The target was a bacterial polymerase beta nucleotidyltransferase domain-containing protein.

Target sequence: MAIKDTIEMVKDKIVHAVSPDKIILFGSQATGMATEESDIDMLVIWNSALNAHQRNMFLSRLFPGRDFSLDIFAFTNEESDKLKNVPGTILYEAFHNGIVIYG

Starting nanobody, numbered sequentially along the chain: QVQLQESGGGLVQPGGSLRLSCAASGFTVNIIRQRWYRQAPGEEREFVAFIDSSGSDTNYADSVKGRFTISRDNGKNTLYLQMNSLKPEDTAVYFCVAITAGYYRSWGQGTQVTVSS

Backbone model:
């Protein structure tokens, strides 16, 4: 499966599972430097009553036994607003260098 | 800020084994995710292995499944990569990467692994 098809499948599954406000692709896949062996990094903006650990666990478990590298980070809008302009964080990377792929 | 230092690289024959270590240090070391990557000359970095903070969720690139094992020792803030049945294609600089509880990403400097044919 081509990496672009994998990204689309991952996005669609997250959307169907939690109906997030936004998904941002970041890291090497967003910069065009990616290969088929590169990891997929996604920031998911999802306003949920679950805490950060529970949100991340839930989304990670949508892809059991996967053969591709995937790192999903789930934040509420409030949480993301606190970090999106803090250099060095993955939030900063996602909001400044990422590609919005949903929302 | 977390500082990461890899060690355990070296020259090994095909079929041999190496164990890489990644020691984490710095103020308030709270690591939530760790990975190994590798980069061969002229190539992009590629994913090798992943482990979560609990140690129970692991994932591997297809090219290393069954040969490499990622693990961590939380008491020593050390990440390991056991590499068995090494092949010339595994020749690369190996990097460890950590995401902290504050969501900062830190990279180590890398350790060279060379598998001679």
């Amino acid at each position: 499966m081509a990496i672009k098809d994998t990204i689309e499948m991952v996005k669609d599954k997250i959307v169907h599972a939690v109906s997030p406000d936004k998904i941002i692709l970041f890291g090497s896949q967003a910069t065009g430097m990616a290969t088929e062996e590169s990891d997929i990094d996604m920031l998911v903006i999802w306003n949920s009553a679950l805490n950060a650990h529970q949100r991340n666990m839930f989304l990670s478990r949508l892809f059991p036994g996967r053969d591709f590298s995937l790192d999903i980070f789930a934040f509420t809008n409030e949480e993301s607003d606190k970090l999106k302009n803090v250099p060095g964080t993955i939030l900063y990377e996602a909001f400044h260098n990422g590609i919005v792929i949903y929302g | 800020q977390v500082q990461l230092q890899e060690s355990g690289g070296g020259l090994v024959q095909p079929g041999g084994s190496l164990r890489l270590s990644c020691a984490a240090s710095g103020f308030t070391v709270n690591i939530i995710r760790q990975r190994w990557y590798r980069q061969a000359p002229g190539e992009e970095r590629e994913f090798v292995a992943f482990i979560d903070s609990s140690g129970s969720d692991t994932n591997y690139a297809d090219s290393v499944k069954g040969r490499f094992t990622i693990s961590r020792d939380n008491g020593k803030n050390t990440l390991y990569l056991q590499m068995n049945s090494l092949k010339p294609e595994d020749t690369a600089v190996y990097f460890c990467v950590a995401i902290t509880a504050g969501y900062y990403r830190s990279w180590g400097q890398g350790t060279q692994v060379t598998v001679s044919s």

All structures and outcomes described here were computed from predicted interfaces, and none was measured.

## Mutant 1

R33F+Y103A+Y104G ranked lower than the starting design, which remained the incumbent. In the binder's CDR1, Arg33 had formed a salt bridge with target Asp71, hydrogen-bonded to the Ile72 backbone and rested against Phe73. In CDR3, Tyr103 had lain against target Phe73, Phe75 and Ile90, and Tyr104 against Gly88 and Thr89. The mutant could not be placed reliably, perhaps because it lacked the charge, the CDR3 rings or both.

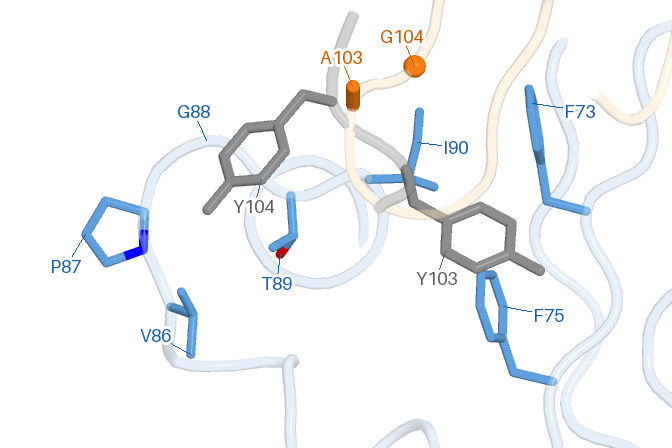
Y103A+Y104G near target Phe73, Phe75, Thr89 and Ile90, with old side chains in gray, new ones in orange and target residues in blue. Each close-up shows one of several predicted models, with close polar atoms joined by dashes; a bond that most other predictions lack is treated as absent in the text.

## Mutant 2

G102D+Y104F outperformed the starting design in silico and became the incumbent. Phe104 in CDR3 kept the tyrosine's contacts with target Gly88 and Thr89 and added Val86, a nonpolar neighbor that may suit a ring without a hydroxyl. Binder Asp102 only grazed target Leu83 and Thr89, much as glycine had grazed Thr89. Either replacement could have contributed.

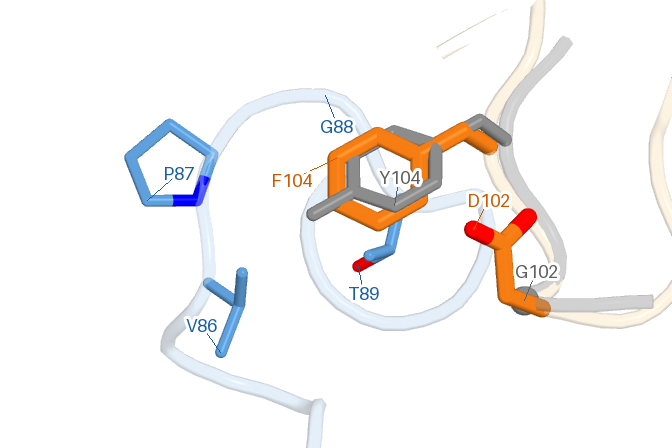
G102D+Y104F beside target Val86, Pro87, Gly88 and Thr89.

## Mutant 3

N59I+R105H ranked far below the incumbent. Asn59 in CDR2 had leaned on target Ser69. Arg105 in CDR3 had formed a salt bridge with target Glu93, lain against Ile90 and shared a backbone hydrogen bond with Gly88. No dependable complex emerged for the mutant. Histidine, shorter and mostly neutral, would probably pair poorly with the glutamate, although its effect was not isolated.

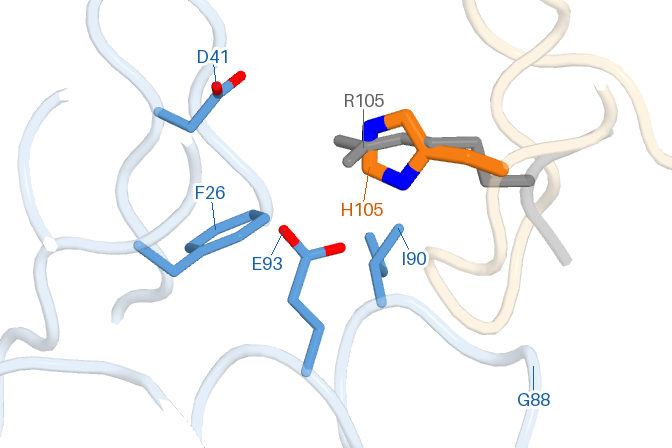
R105H overlaid on the earlier design's pose, near target Asp41, Gly88, Ile90 and Glu93.

## Mutant 4

With R35S+N59E+I99F, the design underperformed in silico by a wide margin. Arg35 in CDR1 had formed salt bridges with an acidic cluster on the target, made of Asp39, Asp41 and Asp71. Binder Asn59 had touched target Ser69, and Ile99 in CDR3 had fitted against target Phe73 and Ile90. The mutant's position was uncertain, but removing a positive charge while adding a negative one plausibly suited this acidic surface poorly. The larger ring may also have caused crowding.

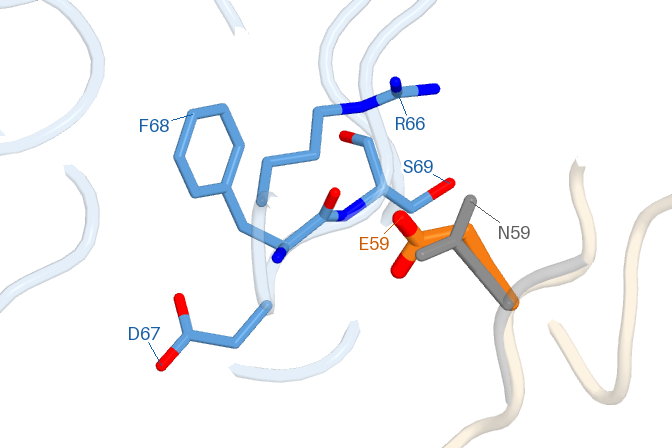
N59E superimposed on the earlier design's pose, with target Arg66, Asp67, Phe68 and Ser69.

## Mutant 5

F50L+I99L+R105N also ranked far lower. Phe50 in CDR2 had only brushed target Arg66 and Asp71, whereas binder Ile99 and Arg105 had both pressed against target Ile90. The new contacts could not be read with confidence. As in mutant 3, the arginine that paired with target Glu93 was gone, a possible common cause, but the leucines may have mattered too.

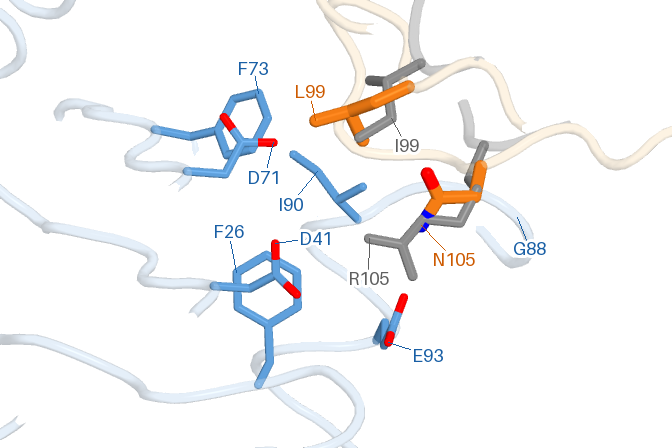
I99L+R105N laid onto the earlier design's pose, near target Phe73, Ile90 and Glu93.

## Mutant 6

The single replacement R35K ranked higher and was carried forward. Binder Lys35 preserved the salt bridges to target Asp39, Asp41 and Asp71 without the arginine's packing contacts. In the binder framework, Phe47 gained contact with target Ser38, and Asp62 no longer sat near the like charge of target Glu37. The compact ammonium group may have satisfied the acidic cluster while letting the framework settle more comfortably.

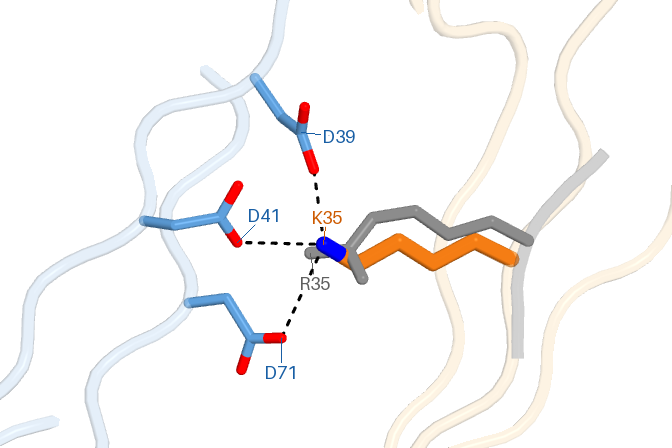
R35K among target Asp39, Asp41 and Asp71.

## Mutant 7

D52N+S53G+N59S, all in CDR2, outperformed the incumbent in silico and took its place. Binder Asn59 had been touching target Ser69 and hydrogen-bonding to Arg66. The smaller Ser59 both touched and hydrogen-bonded to target Ser69, and binder Phe50 came to rest on target Asp71. This suggested a closer local fit. Binder positions 52 and 53 had no persistent contact before or after, though they may have acted through loop shape.

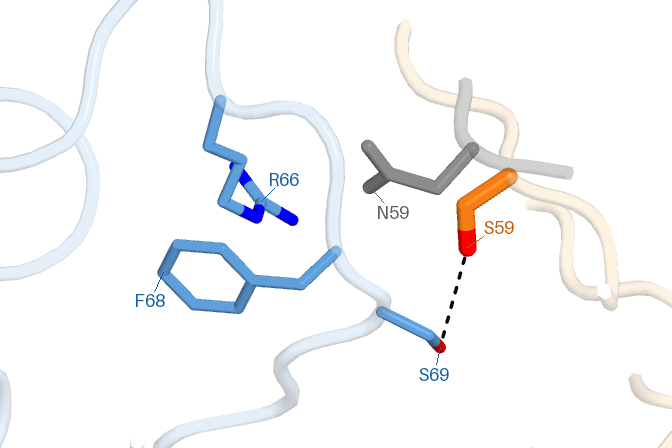
N59S beside target Arg66, Phe68 and Ser69.

## Mutant 8

I32V, in CDR1, ranked lower than the incumbent. Isoleucine had only skimmed target Phe73, and the shorter valine made no lasting contact. Binder Phe50 and Ser59 also lost their packing against target Asp71 and Ser69, respectively. Around target Glu37, a backbone hydrogen bond from binder Asp62 appeared and the like charge of binder Glu46 was no longer close, but these changes apparently did not compensate. A peripheral residue may thus have influenced how the whole binder sat.

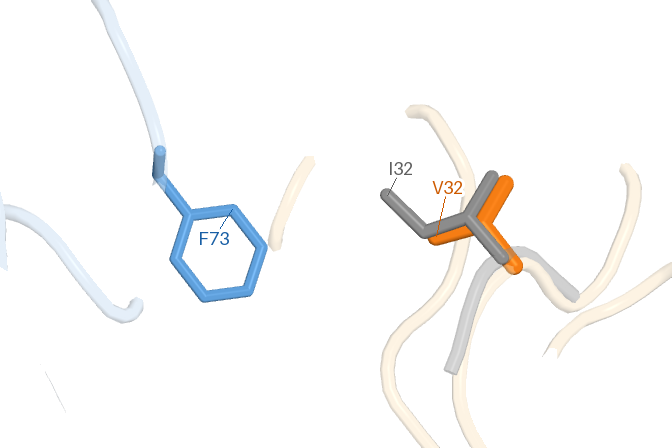
I32V next to target Phe73.

## Mutant 9

I31L+T100D ranked higher, and both replacements were kept. Neither position 31 in CDR1 nor position 100 in CDR3 touched the target consistently, before or after. The contacts did not explain this gain.

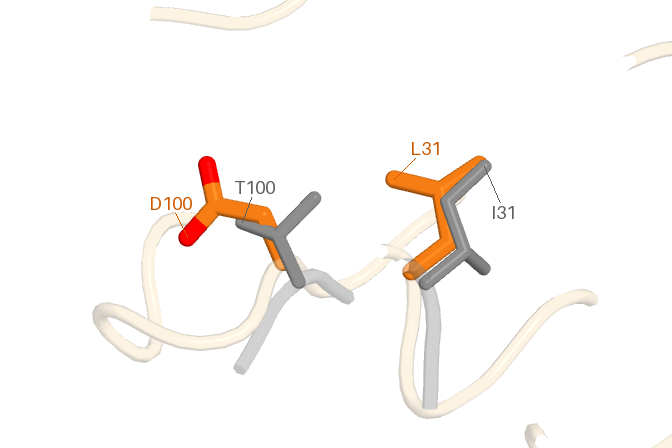
I31L+T100D, with no target residue near enough to be drawn.

## Mutant 10

The CDR3 pair I99V+Y103E underperformed heavily in silico. Binder Tyr103 had covered a hydrophobic patch formed by target Phe73, Phe75, Leu83 and Ile90, with binder Ile99 also meeting Phe73 and Ile90. The prediction gave no trustworthy arrangement for the mutant. Burying a carboxylate on such a surface is costly, which probably contributed, and valine offered less nonpolar bulk beside it.

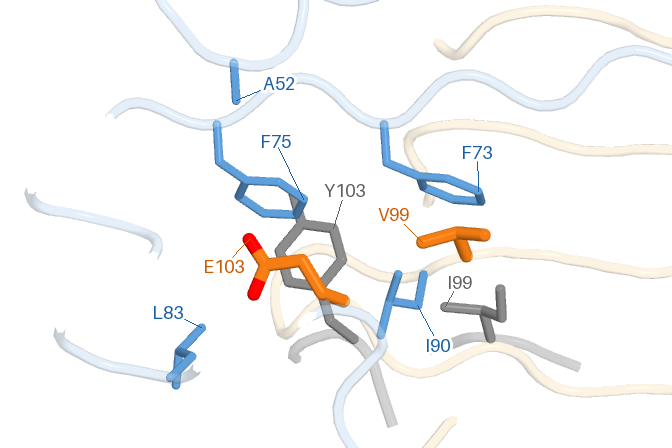
I99V+Y103E with target Phe73, Phe75, Leu83 and Ile90.

## Mutant 11

R33Y+D102H fell far below the incumbent in rank. Binder Tyr33 still lay against target Asp71 and Phe73, but a hydrogen bond to Asp71 replaced the salt bridge, and the bond to the Ile72 backbone vanished. Binder Lys35, by then paired with target Asp39 and Asp41, traded Asp41 for Asp71, while binder Phe47 left target Ser38 and Asp39. His102 in CDR3 kept only a faint contact with target Thr89. The disturbance seemed to center on the acidic cluster, though this mutant alone could not separate the replacements.

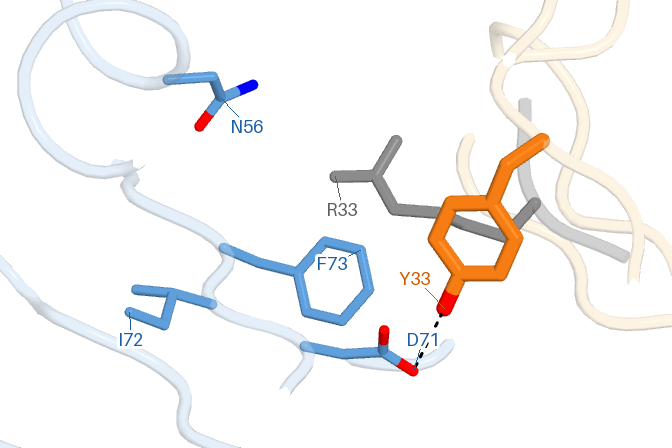
R33Y beside target Asn56, Asp71, Ile72 and Phe73.

## Mutant 12

On its own, D102V ranked lower. Binder Asp102 had made glancing contact with target Leu83 and Thr89, and valine retained only the latter. So small a change hardly explained the result. One possibility is that this CDR3 position, at the rim of the interface, accommodated aspartate more readily than a branched, nonpolar side chain.

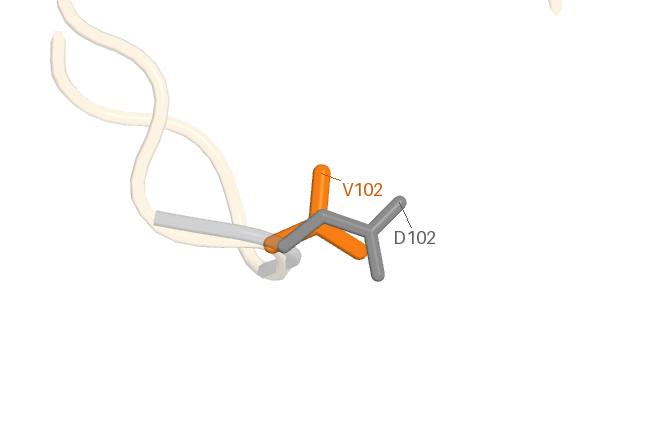
D102V, with no target residue within drawing range.

## Mutant 13

R33Y alone greatly underperformed the incumbent in silico. The tyrosine again hydrogen-bonded to target Asp71 and kept its packing, but lacked the salt bridge and the bond to the target Ile72 backbone. Binder Lys35 again switched from target Asp41 to Asp71, and binder Phe47 lost target Ser38 and Asp39, although binder Tyr37 gained packing against Asp39. This replacement was therefore sufficient for a large loss. Arginine probably served both by pairing with target Asp71 and by leaving the lysine free for the other aspartates.

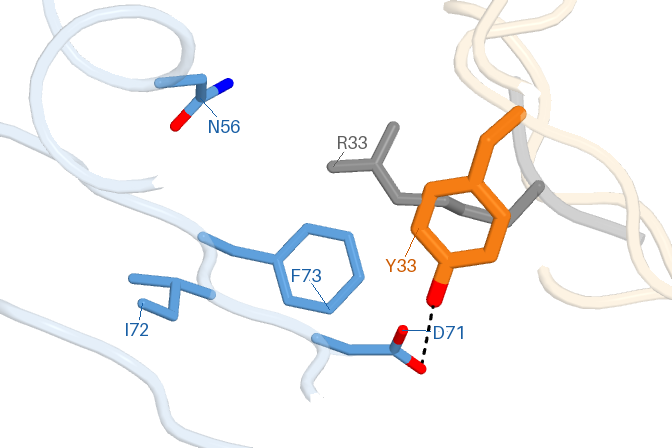
R33Y as a lone replacement, near target Asp71, Ile72 and Phe73.

## Mutant 14

K35S+D57E+S59G produced a much lower rank. Binder Ser35 gave up the salt bridges to target Asp39 and Asp41, and Gly59 lost hold of target Ser69. Glu57 in CDR2 kept the aspartate's salt bridge to target Arg66 and added a hydrogen bond to Ser60. Binder Arg33 and Tyr103 both came away from target Phe73, as did binder Phe50 from target Asp71. As in mutant 4, losing the charge at position 35 was a likely but unproven cause.

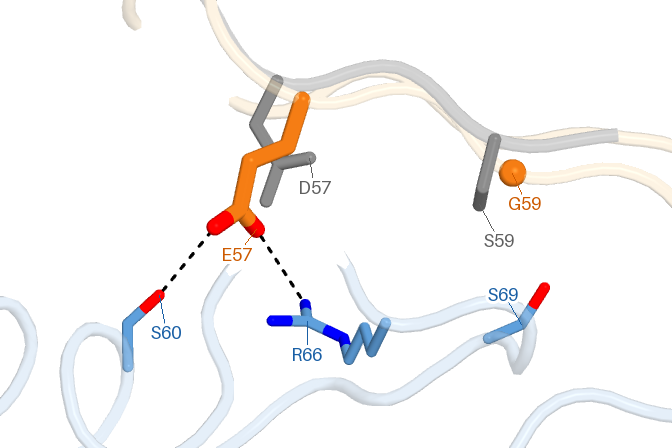
D57E+S59G with target Ser60, Arg66 and Ser69.

## Mutant 15

Y103K ranked far lower than the incumbent. The CDR3 tyrosine had spread across target Phe73, Phe75, Leu83 and Ile90, and with lysine in its place no reliable binding geometry was predicted. Since glutamate had also fared badly here, albeit with a second replacement, the patch appeared to favor a broad, uncharged ring over a charge of either sign.

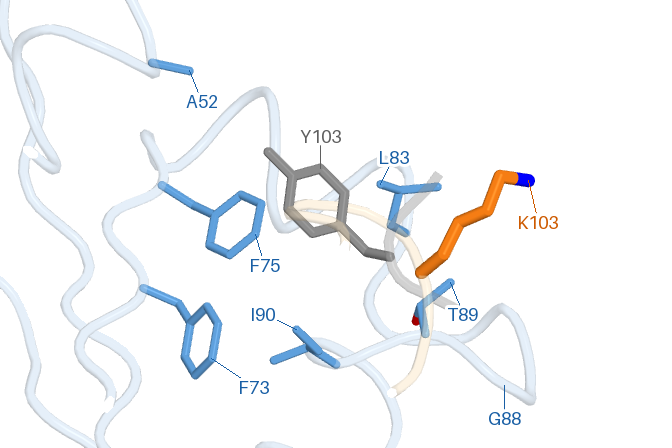
Y103K near target Phe73, Phe75, Leu83 and Ile90.

## Mutant 16

R33T+Y103G underperformed markedly in silico, leaving the incumbent unchanged. Binder Thr33 hydrogen-bonded to target Asp71 and touched Phe73, but supplied neither the salt bridge nor the bond to Ile72. Binder Gly103 kept the backbone hydrogen bond with target Ile90 and lost all the ring's packing. Binder Asn30 and Ile32 now reached target His53, and binder Lys35 lay against target Asp71, while binder Phe47 and Ser59 parted from target Ser38 and Ser69. The binder seemed to have shifted without recovering what the larger side chains had provided.

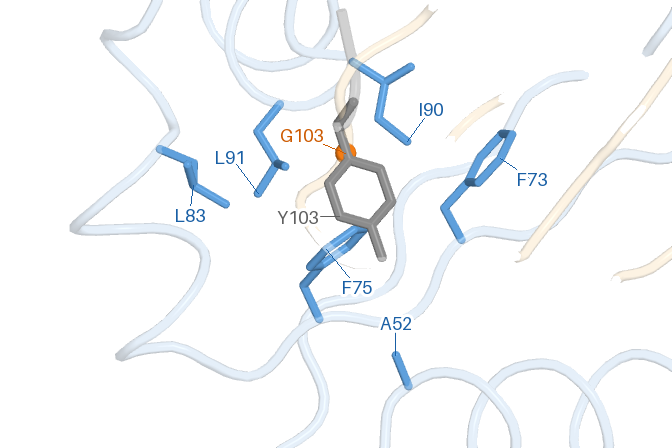
Y103G beside target Phe73, Phe75, Leu83 and Ile90.

## What the predictions favored

The best design was mutant 9, which ranked far above the starting nanobody and had a confidently predicted interface. It carried I31L+R35K+D52N+S53G+N59S+T100D+G102D+Y104F.

Final sequence: QVQLQESGGGLVQPGGSLRLSCAASGFTVNLIRQKWYRQAPGEEREFVAFINGSGSDTSYADSVKGRFTISRDNGKNTLYLQMNSLKPEDTAVYFCVAIDADYFRSWGQGTQVTVSS

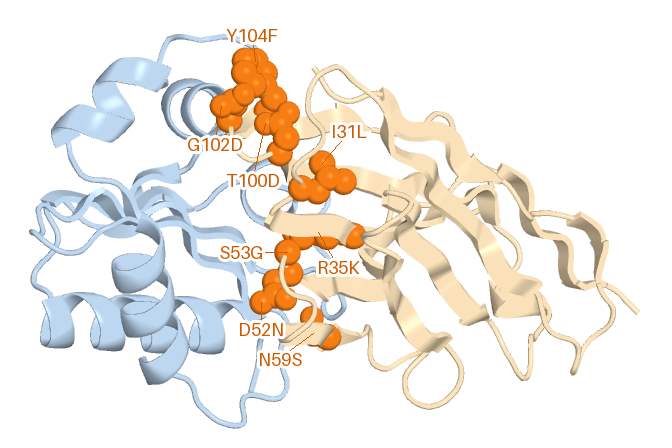
The whole final complex, with the target in pale blue, the binder in pale orange and side chains that differ from the start as orange spheres.

The predictions favored positive charge opposite the target's acidic residues. Binder Arg33 paired with target Asp71 while also bonding to the Ile72 backbone, and binder Lys35, which ranked above arginine there, engaged target Asp39 and Asp41. Binder Arg105 paired with target Glu93, although it was only ever replaced in combination.

They also favored nonpolar cover from CDR3, with Tyr103 and Ile99 on the target patch around Phe73 and Ile90, and Phe104 on the target loop from Val86 to Thr89. In CDR2, the acidic Asp57 met target Arg66, the small hydroxyl side chain of Ser59 met target Ser69, and Phe50 lay against target Asp71. Framework Tyr37, Phe47, Ala61 and Ser63 lined the target loop from Glu37 to Asp39.

The clearest changes to avoid, on predicted grounds, were trading binder Arg33 for a neutral residue such as tyrosine and putting a charge in place of Tyr103. Combinations that removed the positive charge at binder position 35 or 105 also ranked far lower, and even at the rim, valine at 32 or 102 was disfavored. In these models, new hydrogen bonds did not make up for lost salt bridges and aromatic packing.